Designing a nanobody against a Planctomycetaceae BON domain protein

The chemical problem at this site was how to cover a small nonpolar patch surrounded by charged and polar groups. The target, a BON domain protein from Planctomycetaceae, presented a helix bearing aliphatic side chains and lysines, followed by an acidic loop and a strand with backbone groups available for hydrogen bonding. All structures and binding outcomes described here were computed, and none was checked by experiment.

Target sequence: MQKLQEPTLPNDFINRRIESSIHQIGYPQLKTIRCESNGSTLILRGELPSYYQMQLALKIAVKEPWIDQIDNHIRIVPNNLDQHPVY

Starting nanobody (VHH): QVQLQESGGGLVQAGGSLRLSCAASGNTSGIFRMGWYRQAPGKERELVAGITFDGDTFYADSVKGRFTISRDNAKNTVYLQMNSLKPEDTAVYYCAVLSFDETDPNRLILYWGQGTQVTVSS

The predicted pose of the binder on its target:
């Protein structure tokens, strides 16, 4: 795979921006999500109670144009308080 | 696996227009983003334009106002309308989709087309 052009902003700034967008969706567990990057790979970590919430996080991440791979290390840890459908 | 077929490249004079097409086939149900990248000789491959599964578009600064990305969901096809072409737009243009890795559903990766040459003469 050819190396993609590096983003013009520092990676740490970009990771914090993605995290902030995810954290602002409004579910408390989404605030556990952290982003790391290695080149054009974005790594997502954290714990969410449902696939529905994971899809919300993924929808934010895929909008970053210079990312060519997402490694999703988010674990699904169901809890009794989350009644939303799993997607 | 997602398979991609580009078309529409060629030779055009500066100021001219081209329309690139990319048809996606195979397992297309998990595509999160479709887009166009380009690579000029001696340079790294760079994003040109992308469109997300929910219709948001984005462009490299160098092509904003000149290039338009669109898609036809019924045909799983993405288009790049390139207007006001400049010699610096000369490159191989690759279609790419961001979709699930077939062997690891926790990973999204880019699947790449073979590329189509665009040459803009001065």
């Amino acid at each position: 795979m050819q190396k993609l052009q590096e983003p013009t902003l520092p990676n740490d700034f970009i990771n914090r921006r993605i995290e902030s967008s995810i954290h602002q969706i409004g579910y408390p567990q989404l605030k556990t999500i952290r982003c790391e990057s290695n080149g054009s790979t974005l790594i997502l970590r954290g714990e969410l109670p449902s696939y529905y919430q994971m899809q919300l996080a993924l929808k934010i991440a895929v909008k970053e144009p210079w990312i060519d791979q997402i490694d999703n290390h988010i674990r699904i840890v169901p809890n009794n308080l989350d009644q939303h459908p799993v997607y | 696996q997602v398979q991609l077929q580009e078309s529409g490249g060629g030779l055009v004079q500066a100021g001219g227009s081209l329309r690139l097409s990319c048809a996606a086939s195979g397992n297309t149900s998990g595509i999160f983003r479709m887009g166009w990248y380009r690579q000029a000789p001696g340079k790294e491959r760079e994003l040109v334009a992308g469109i997300t599964f929910d219709g948001d578009t984005f462009y490299a600064d160098s092509v904003k106002g000149r290039f338009t990305i669109s898609r036809d969901n019924a045909k799983n096809t993405v288009y790049l309308q390139m207007n006001s072409l400049k010699p610096e737009d000369t490159a191989v243009y690759y279609c790419a989709v961001l979709s699930f890795d077939e062997t690891d559903p926790n990973r999204l990766i880019l699947y790449w087309g073979q590329g189509t040459q665009v040459t803009v003469s001065s």

Residues are numbered sequentially along each chain, with no antibody numbering scheme. In the starting model, the binder's CDR3 ran alongside target residues Asp68 to Asn72, pairing backbone to backbone. CDR1 and CDR2 faced the helix around target Lys59, Val62 and Lys63, while the framework touched target Pro65 and the N-terminal tail. Each variant was compared with the parent sequence, meaning the best design up to that point, and every replacement was in the binder.

The first variant, L108V in CDR3, was predicted to bind more tightly. Like the leucine, valine lay against target Ile70 and kept the backbone hydrogen bond to it. Elsewhere, binder Phe100 gained contact with target Leu58, and some framework contacts with the tail disappeared. Valine suits extended strands and may have left room for Phe100, though its own contacts did not explain the gain. This variant became the parent sequence.

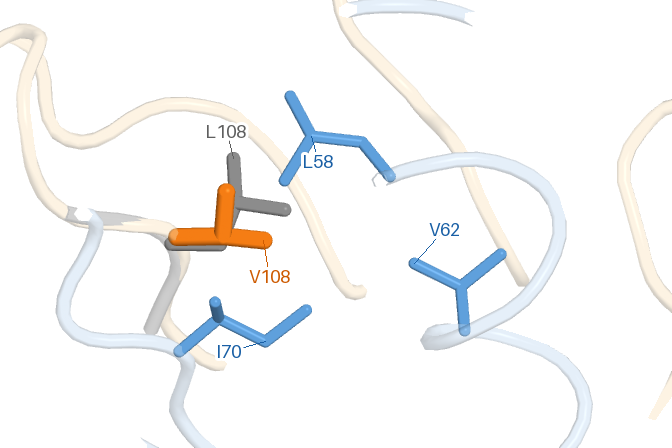
L108V beside target Leu58, Val62 and Ile70, with the old side chain in gray, the new one in orange and target residues in blue. Throughout, dashed lines are the polar contacts of just the one model drawn; the text follows the consensus of the predictions, so the two can differ.

Combining D54A in CDR2 with N106D and R107L in CDR3 made predicted binding much weaker. Binder Asp54 had formed a salt bridge with target Lys63, whereas alanine found no steady partner. Binder Arg107 had hydrogen-bonded to target Gln69 and paired with Asp71, but leucine merely rested against that aspartate. Position 106 kept its backbone bond to target Asn72, while binder Phe53 lost touch with Lys59. Removing the charge pairs was a plausible cause, but no single replacement could be blamed.

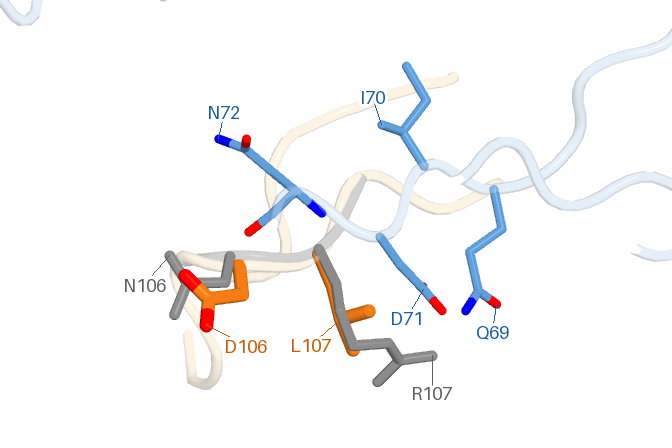
R107L and N106D along target Gln69, Ile70, Asp71 and Asn72.

With F58L in CDR2, predicted binding was reduced. The new leucine still touched target Pro65, as the phenylalanine had, but binder Thr52 lost its contact with target Lys63. A flat aromatic ring may have covered the proline and supported neighbouring binder residues better than the smaller, branched side chain.

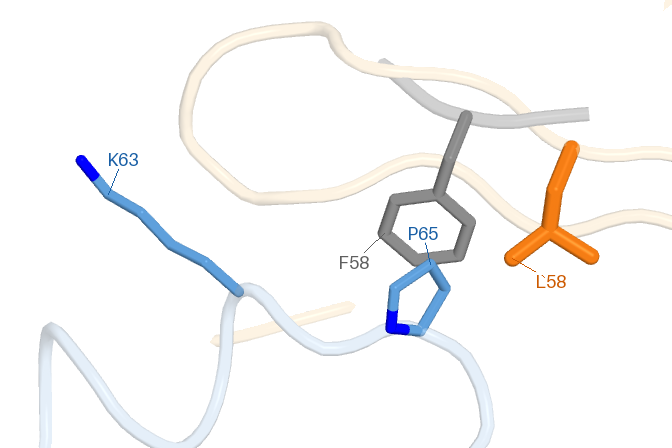
F58L near target Lys63 and Pro65.

A variant carrying F53G in CDR2 with L98V and F100Y in CDR3 was predicted to be severely damaging, and no reliable binding arrangement emerged. In the parent sequence, binder Phe53 had covered target Lys59 and Val62, Leu98 had met Val62 and Asp68, and Phe100 had reached Leu58. The replacements removed nonpolar bulk or added polarity along the same helix, which probably undermined the fit, although their separate effects were unknown.

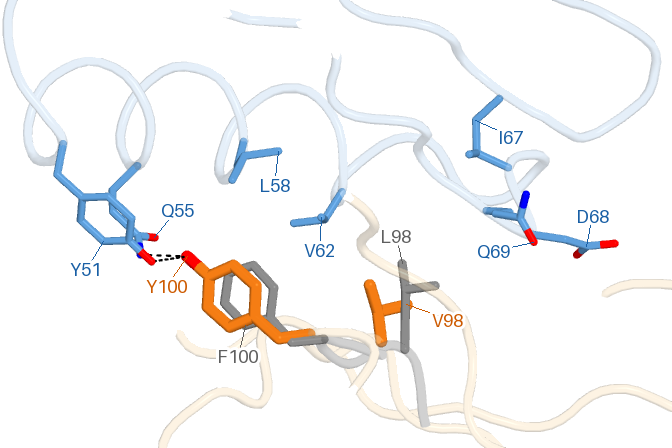
F100Y and L98V with nearby target residues, including Gln55, Leu58, Val62 and Asp68.

L110G, in CDR3, was predicted to destabilize the complex greatly. Binder Leu110 had both hydrogen-bonded to the backbone of target Asp68 and leaned against that residue, but the glycine variant could not be placed with confidence. Glycine can form the same backbone bond, so the likelier losses were side-chain packing and the conformational restraint that kept the strands aligned.

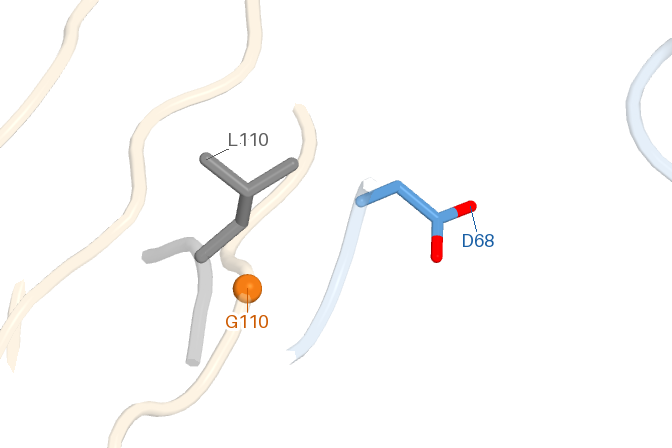
L110G next to target Asp68.

Predicted binding was also far weaker with L98N in CDR3. The leucine had sat against target Val62 and Asp68, and without it the model gave no dependable complex. Asparagine is not much smaller, but its amide needs hydrogen-bonding partners that a valine side chain cannot supply. This suggested that the position needed a nonpolar surface.

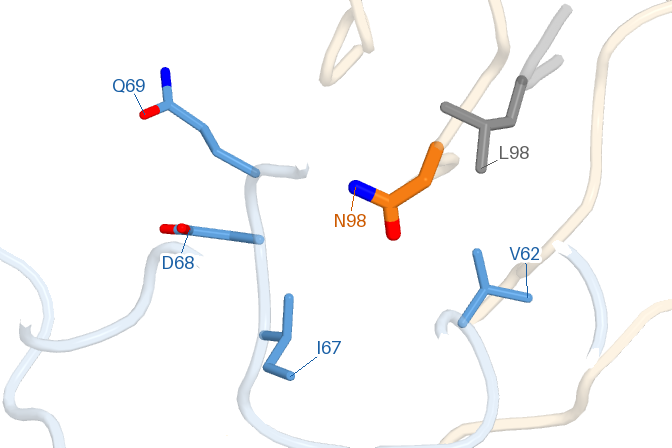
L98N among target Val62, Ile67, Asp68 and Gln69.

The L110H variant was predicted to bind more weakly. Histidine stayed against target Asp68 and made hydrogen bonds to both its backbone and its side chain, though the parent's backbone-to-backbone bond was no longer seen. Polar contacts must repay the cost of displacing water, and these apparently did not make up for leucine's fit and regular strand pairing.

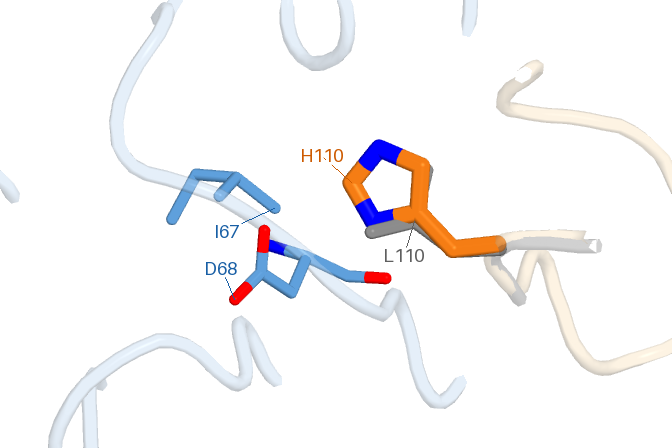
L110H beside target Ile67 and Asp68.

V108W was predicted to be strongly damaging. Tryptophan retained the contact and backbone bond with target Ile70 and extended to Leu58 and Asn72, while binder Arg107 settled against Gln69. However, binder Phe32 and Phe100 both lost their contacts with target Leu58. The large indole seemed to crowd out its neighbours, so reaching more of the target brought no benefit.

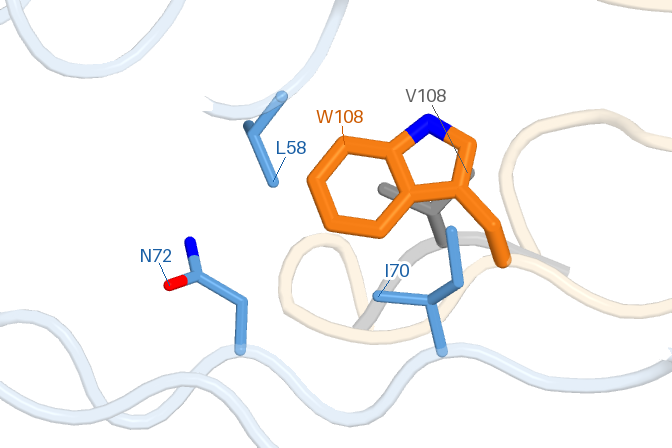
V108W with target Leu58, Ile70 and Asn72.

Predicted binding was reduced by F32R in CDR1. Phenylalanine had spanned target Leu58 and Val62, whereas arginine reached only Val62. The nanobody shifted, gaining framework contacts with target Gln2 and Leu4 but losing the salt bridge from binder Asp54 to target Lys63. A positive charge was probably a poor match for a nonpolar patch bordered by lysines.

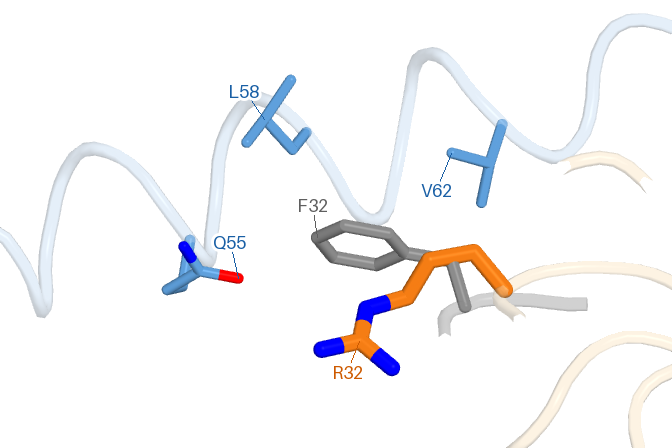
F32R facing target Gln55, Leu58 and Val62.

L98S was predicted to destabilize the complex severely. No trustworthy model remained to show what had become of the leucine's contacts with target Val62 and Asp68. Serine is both small and polar, and the result agreed with L98N in suggesting that this position should cover Val62 with hydrocarbon.

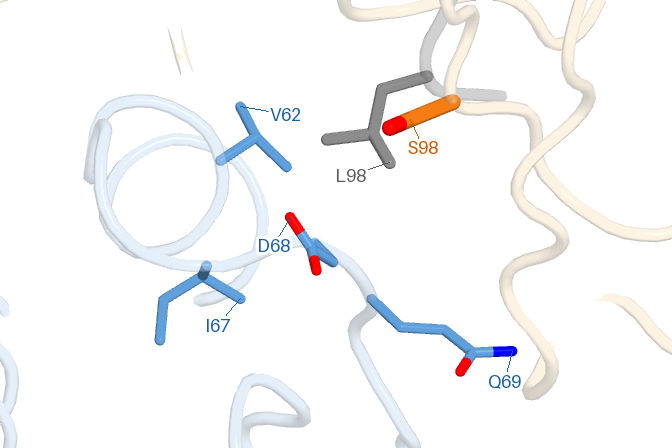
L98S among target Val62, Ile67, Asp68 and Gln69.

Together, T52I in CDR2 and V108L and I109V in CDR3 were predicted to be advantageous. Binder Thr52 had touched target Lys63, while isoleucine met Lys59 and Val62. The restored Leu108 kept its hold on target Ile70 and also reached Leu58. Val109 only grazed target Asp68 and Gln69, where isoleucine had rested firmly on Gln69.

The nanobody also moved. Binder Arg33 gave up hydrogen bonds to the backbone of target Glu64 and Ile67 and lay against Val62, and Phe53 left Lys59. In the framework, Tyr37 bonded to the backbone of target Pro65 and Arg45 touched Leu4. Better nonpolar coverage of the helix may have helped, but the credit could not be divided, particularly as valine had earlier been preferred at 108. All three replacements entered the parent sequence.

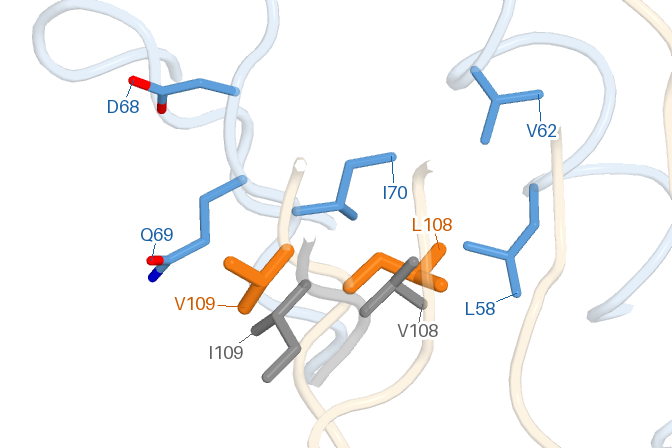
V108L and I109V near target Leu58, Val62, Asp68, Gln69 and Ile70.

The combination of D54Q and F58E in CDR2 with L108M in CDR3 left predicted binding far weaker, with no credible placement of the binder. In the shifted parent, binder Asp54 had paired with target Lys59, binder Phe58 had lain against Lys63, and Leu108 had contacted target Leu58 and Ile70. Losing a charge pair, losing an aromatic face or adding a more flexible side chain could each have contributed.

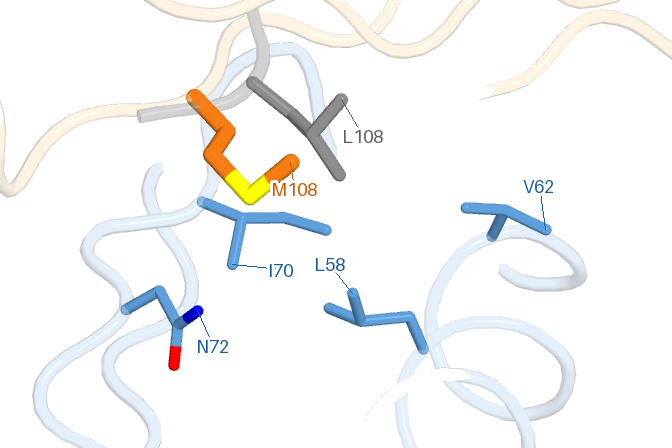
L108M with target Leu58, Val62, Ile70 and Asn72.

L98I was predicted to stabilize the complex. Isoleucine contacted target Val62 just as leucine had, while binder Arg45 and Trp112 lost contact with Leu4 in the target's tail. These contacts did not explain the improvement. One possibility was that branching nearer the backbone suited the strand while preserving the nonpolar bulk that asparagine and serine lacked. Ile98 was carried forward in the parent sequence.

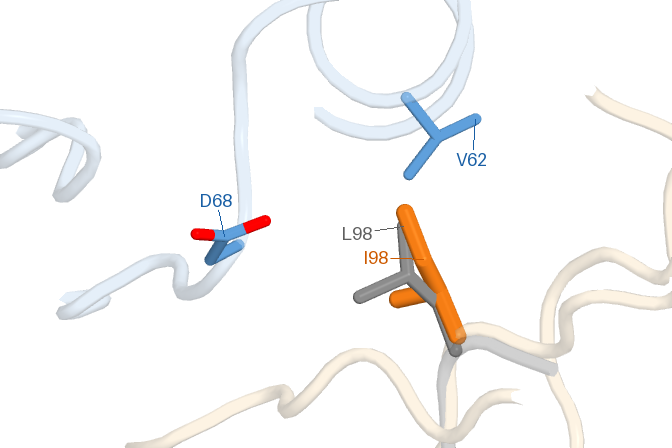
L98I beside target Val62 and Asp68.

For I52D, predicted binding was sharply reduced. Aspartate still touched target Lys59, as isoleucine had, but formed no salt bridge with it. Binder Tyr37 and Leu47 lost their contacts with target Pro65, and Arg45 lost its salt bridge to target Asp68. The position seemed to favor packing over charge, perhaps because a partly buried carboxylate disturbed how the nanobody sat.

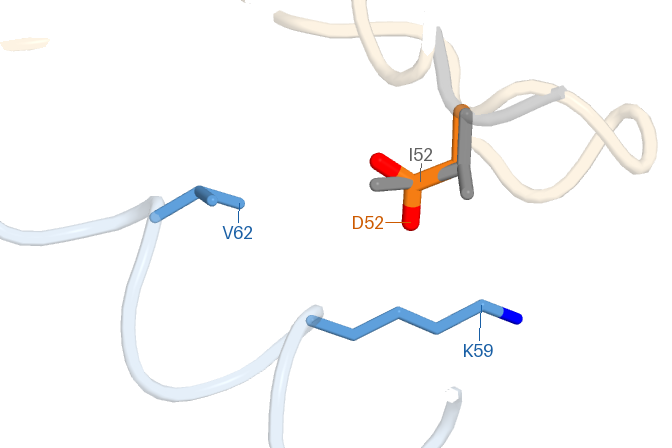
I52D near target Lys59 and Val62.

The L108D variant was predicted to bind much more weakly, and its position on the target was uncertain. Leucine had supplied a backbone bond and side-chain contact to target Ile70. Aspartate would put a charge against that hydrocarbon and is also a poor strand former, either of which might have disrupted the pairing.

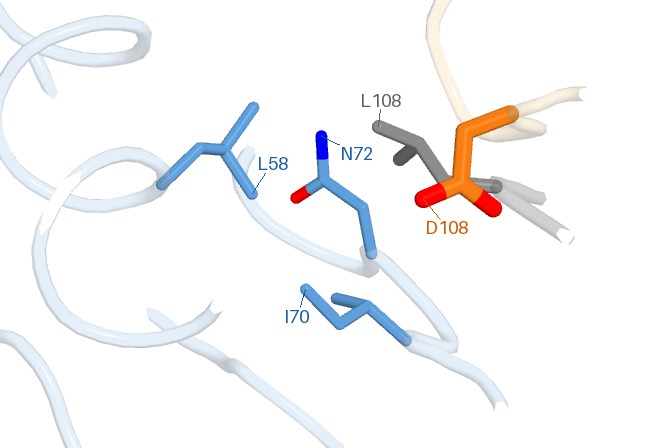
L108D with target Leu58, Ile70 and Asn72.

Making I98V, L108S and L110N together in CDR3 was predicted to be highly damaging, again without a convincing complex. The parent's side chains had covered target Val62, Ile70 and Asp68, respectively, and all became smaller or more polar. This fitted the single replacements at those positions, but valine at 98 was never tested alone, so its own effect stayed unresolved.

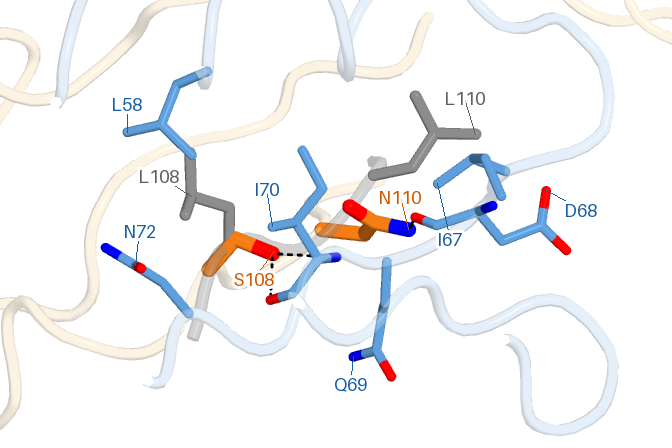
L108S and L110N near target Leu58 and the stretch from Ile67 to Asn72.

D56K, in CDR2, was predicted to destabilize the complex greatly. Binder Asp56 had lain against target Lys59 and formed a salt bridge with it, and the lysine variant yielded no reliable arrangement. The reversal probably turned attraction into repulsion beside target Lys59 and Lys63.

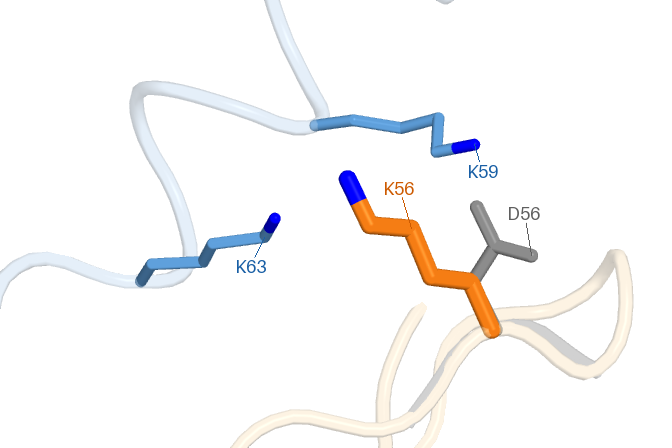
D56K near target Lys59 and Lys63, with the variant laid onto the earlier design's pose.

D56E was predicted to be tolerated, leaving binding essentially unchanged. Glutamate kept the contact and salt bridge with target Lys59 and also reached Lys63, while binder Tyr37 lost its bond to the backbone of Pro65. Taken with D56K, this suggested that negative charge mattered more than side-chain length. The parent sequence kept Asp56.

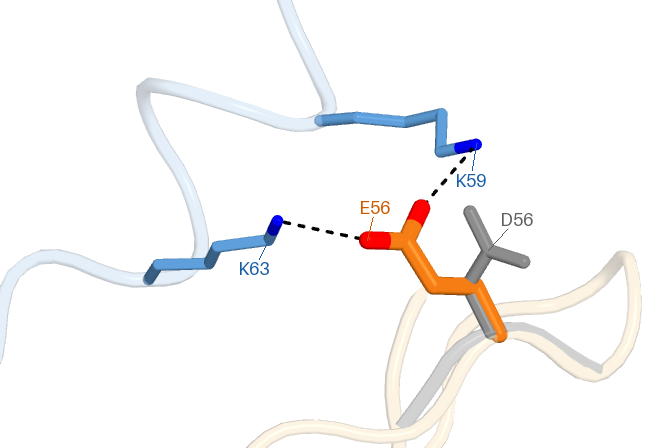
D56E with target Lys59 and Lys63.

The best design overall was the parent sequence established by L98I. It differed from the start by T52I, L98I and I109V, with position 108 back at leucine. Its predicted binding was much stronger than that of the starting nanobody, and its interface was modelled with confidence.

Final sequence: QVQLQESGGGLVQAGGSLRLSCAASGNTSGIFRMGWYRQAPGKERELVAGIIFDGDTFYADSVKGRFTISRDNAKNTVYLQMNSLKPEDTAVYYCAVISFDETDPNRLVLYWGQGTQVTVSS

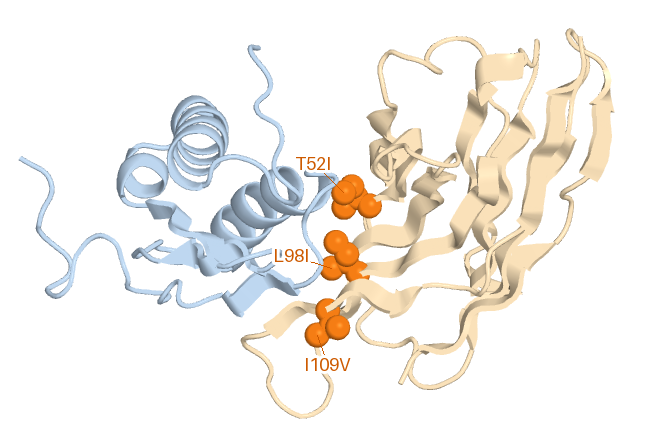
The whole final complex, with the target in pale blue, the binder in pale orange and side chains that differ from the start as orange spheres.

For this target, the predictions favored a CDR3 whose positions 106, 108 and 110 paired with the backbone of target Asn72, Ile70 and Asp68, with leucine or valine at 108 and leucine at 110. They favored nonpolar cover of the target helix around Leu58 and Val62, supplied by binder Phe32 and by isoleucine, ahead of leucine, at 98. Binder Ile52 suited the surface of target Lys59, although its gain came only in combination, and phenylalanine was preferred to leucine at binder position 58.

Charge was favored at the rim, with an acid at binder position 56 facing target Lys59. Binder Asp54 and Arg107 looked worth keeping, on the weaker evidence of combined replacements. In the final model, framework Tyr37, Arg45 and Leu47 also held the target loop from Pro65 to Asp68. The predictions argued against small polar residues at 98, aspartate at 52 or 108, tryptophan at 108, glycine or histidine at 110, and positive charge at 32 or 56.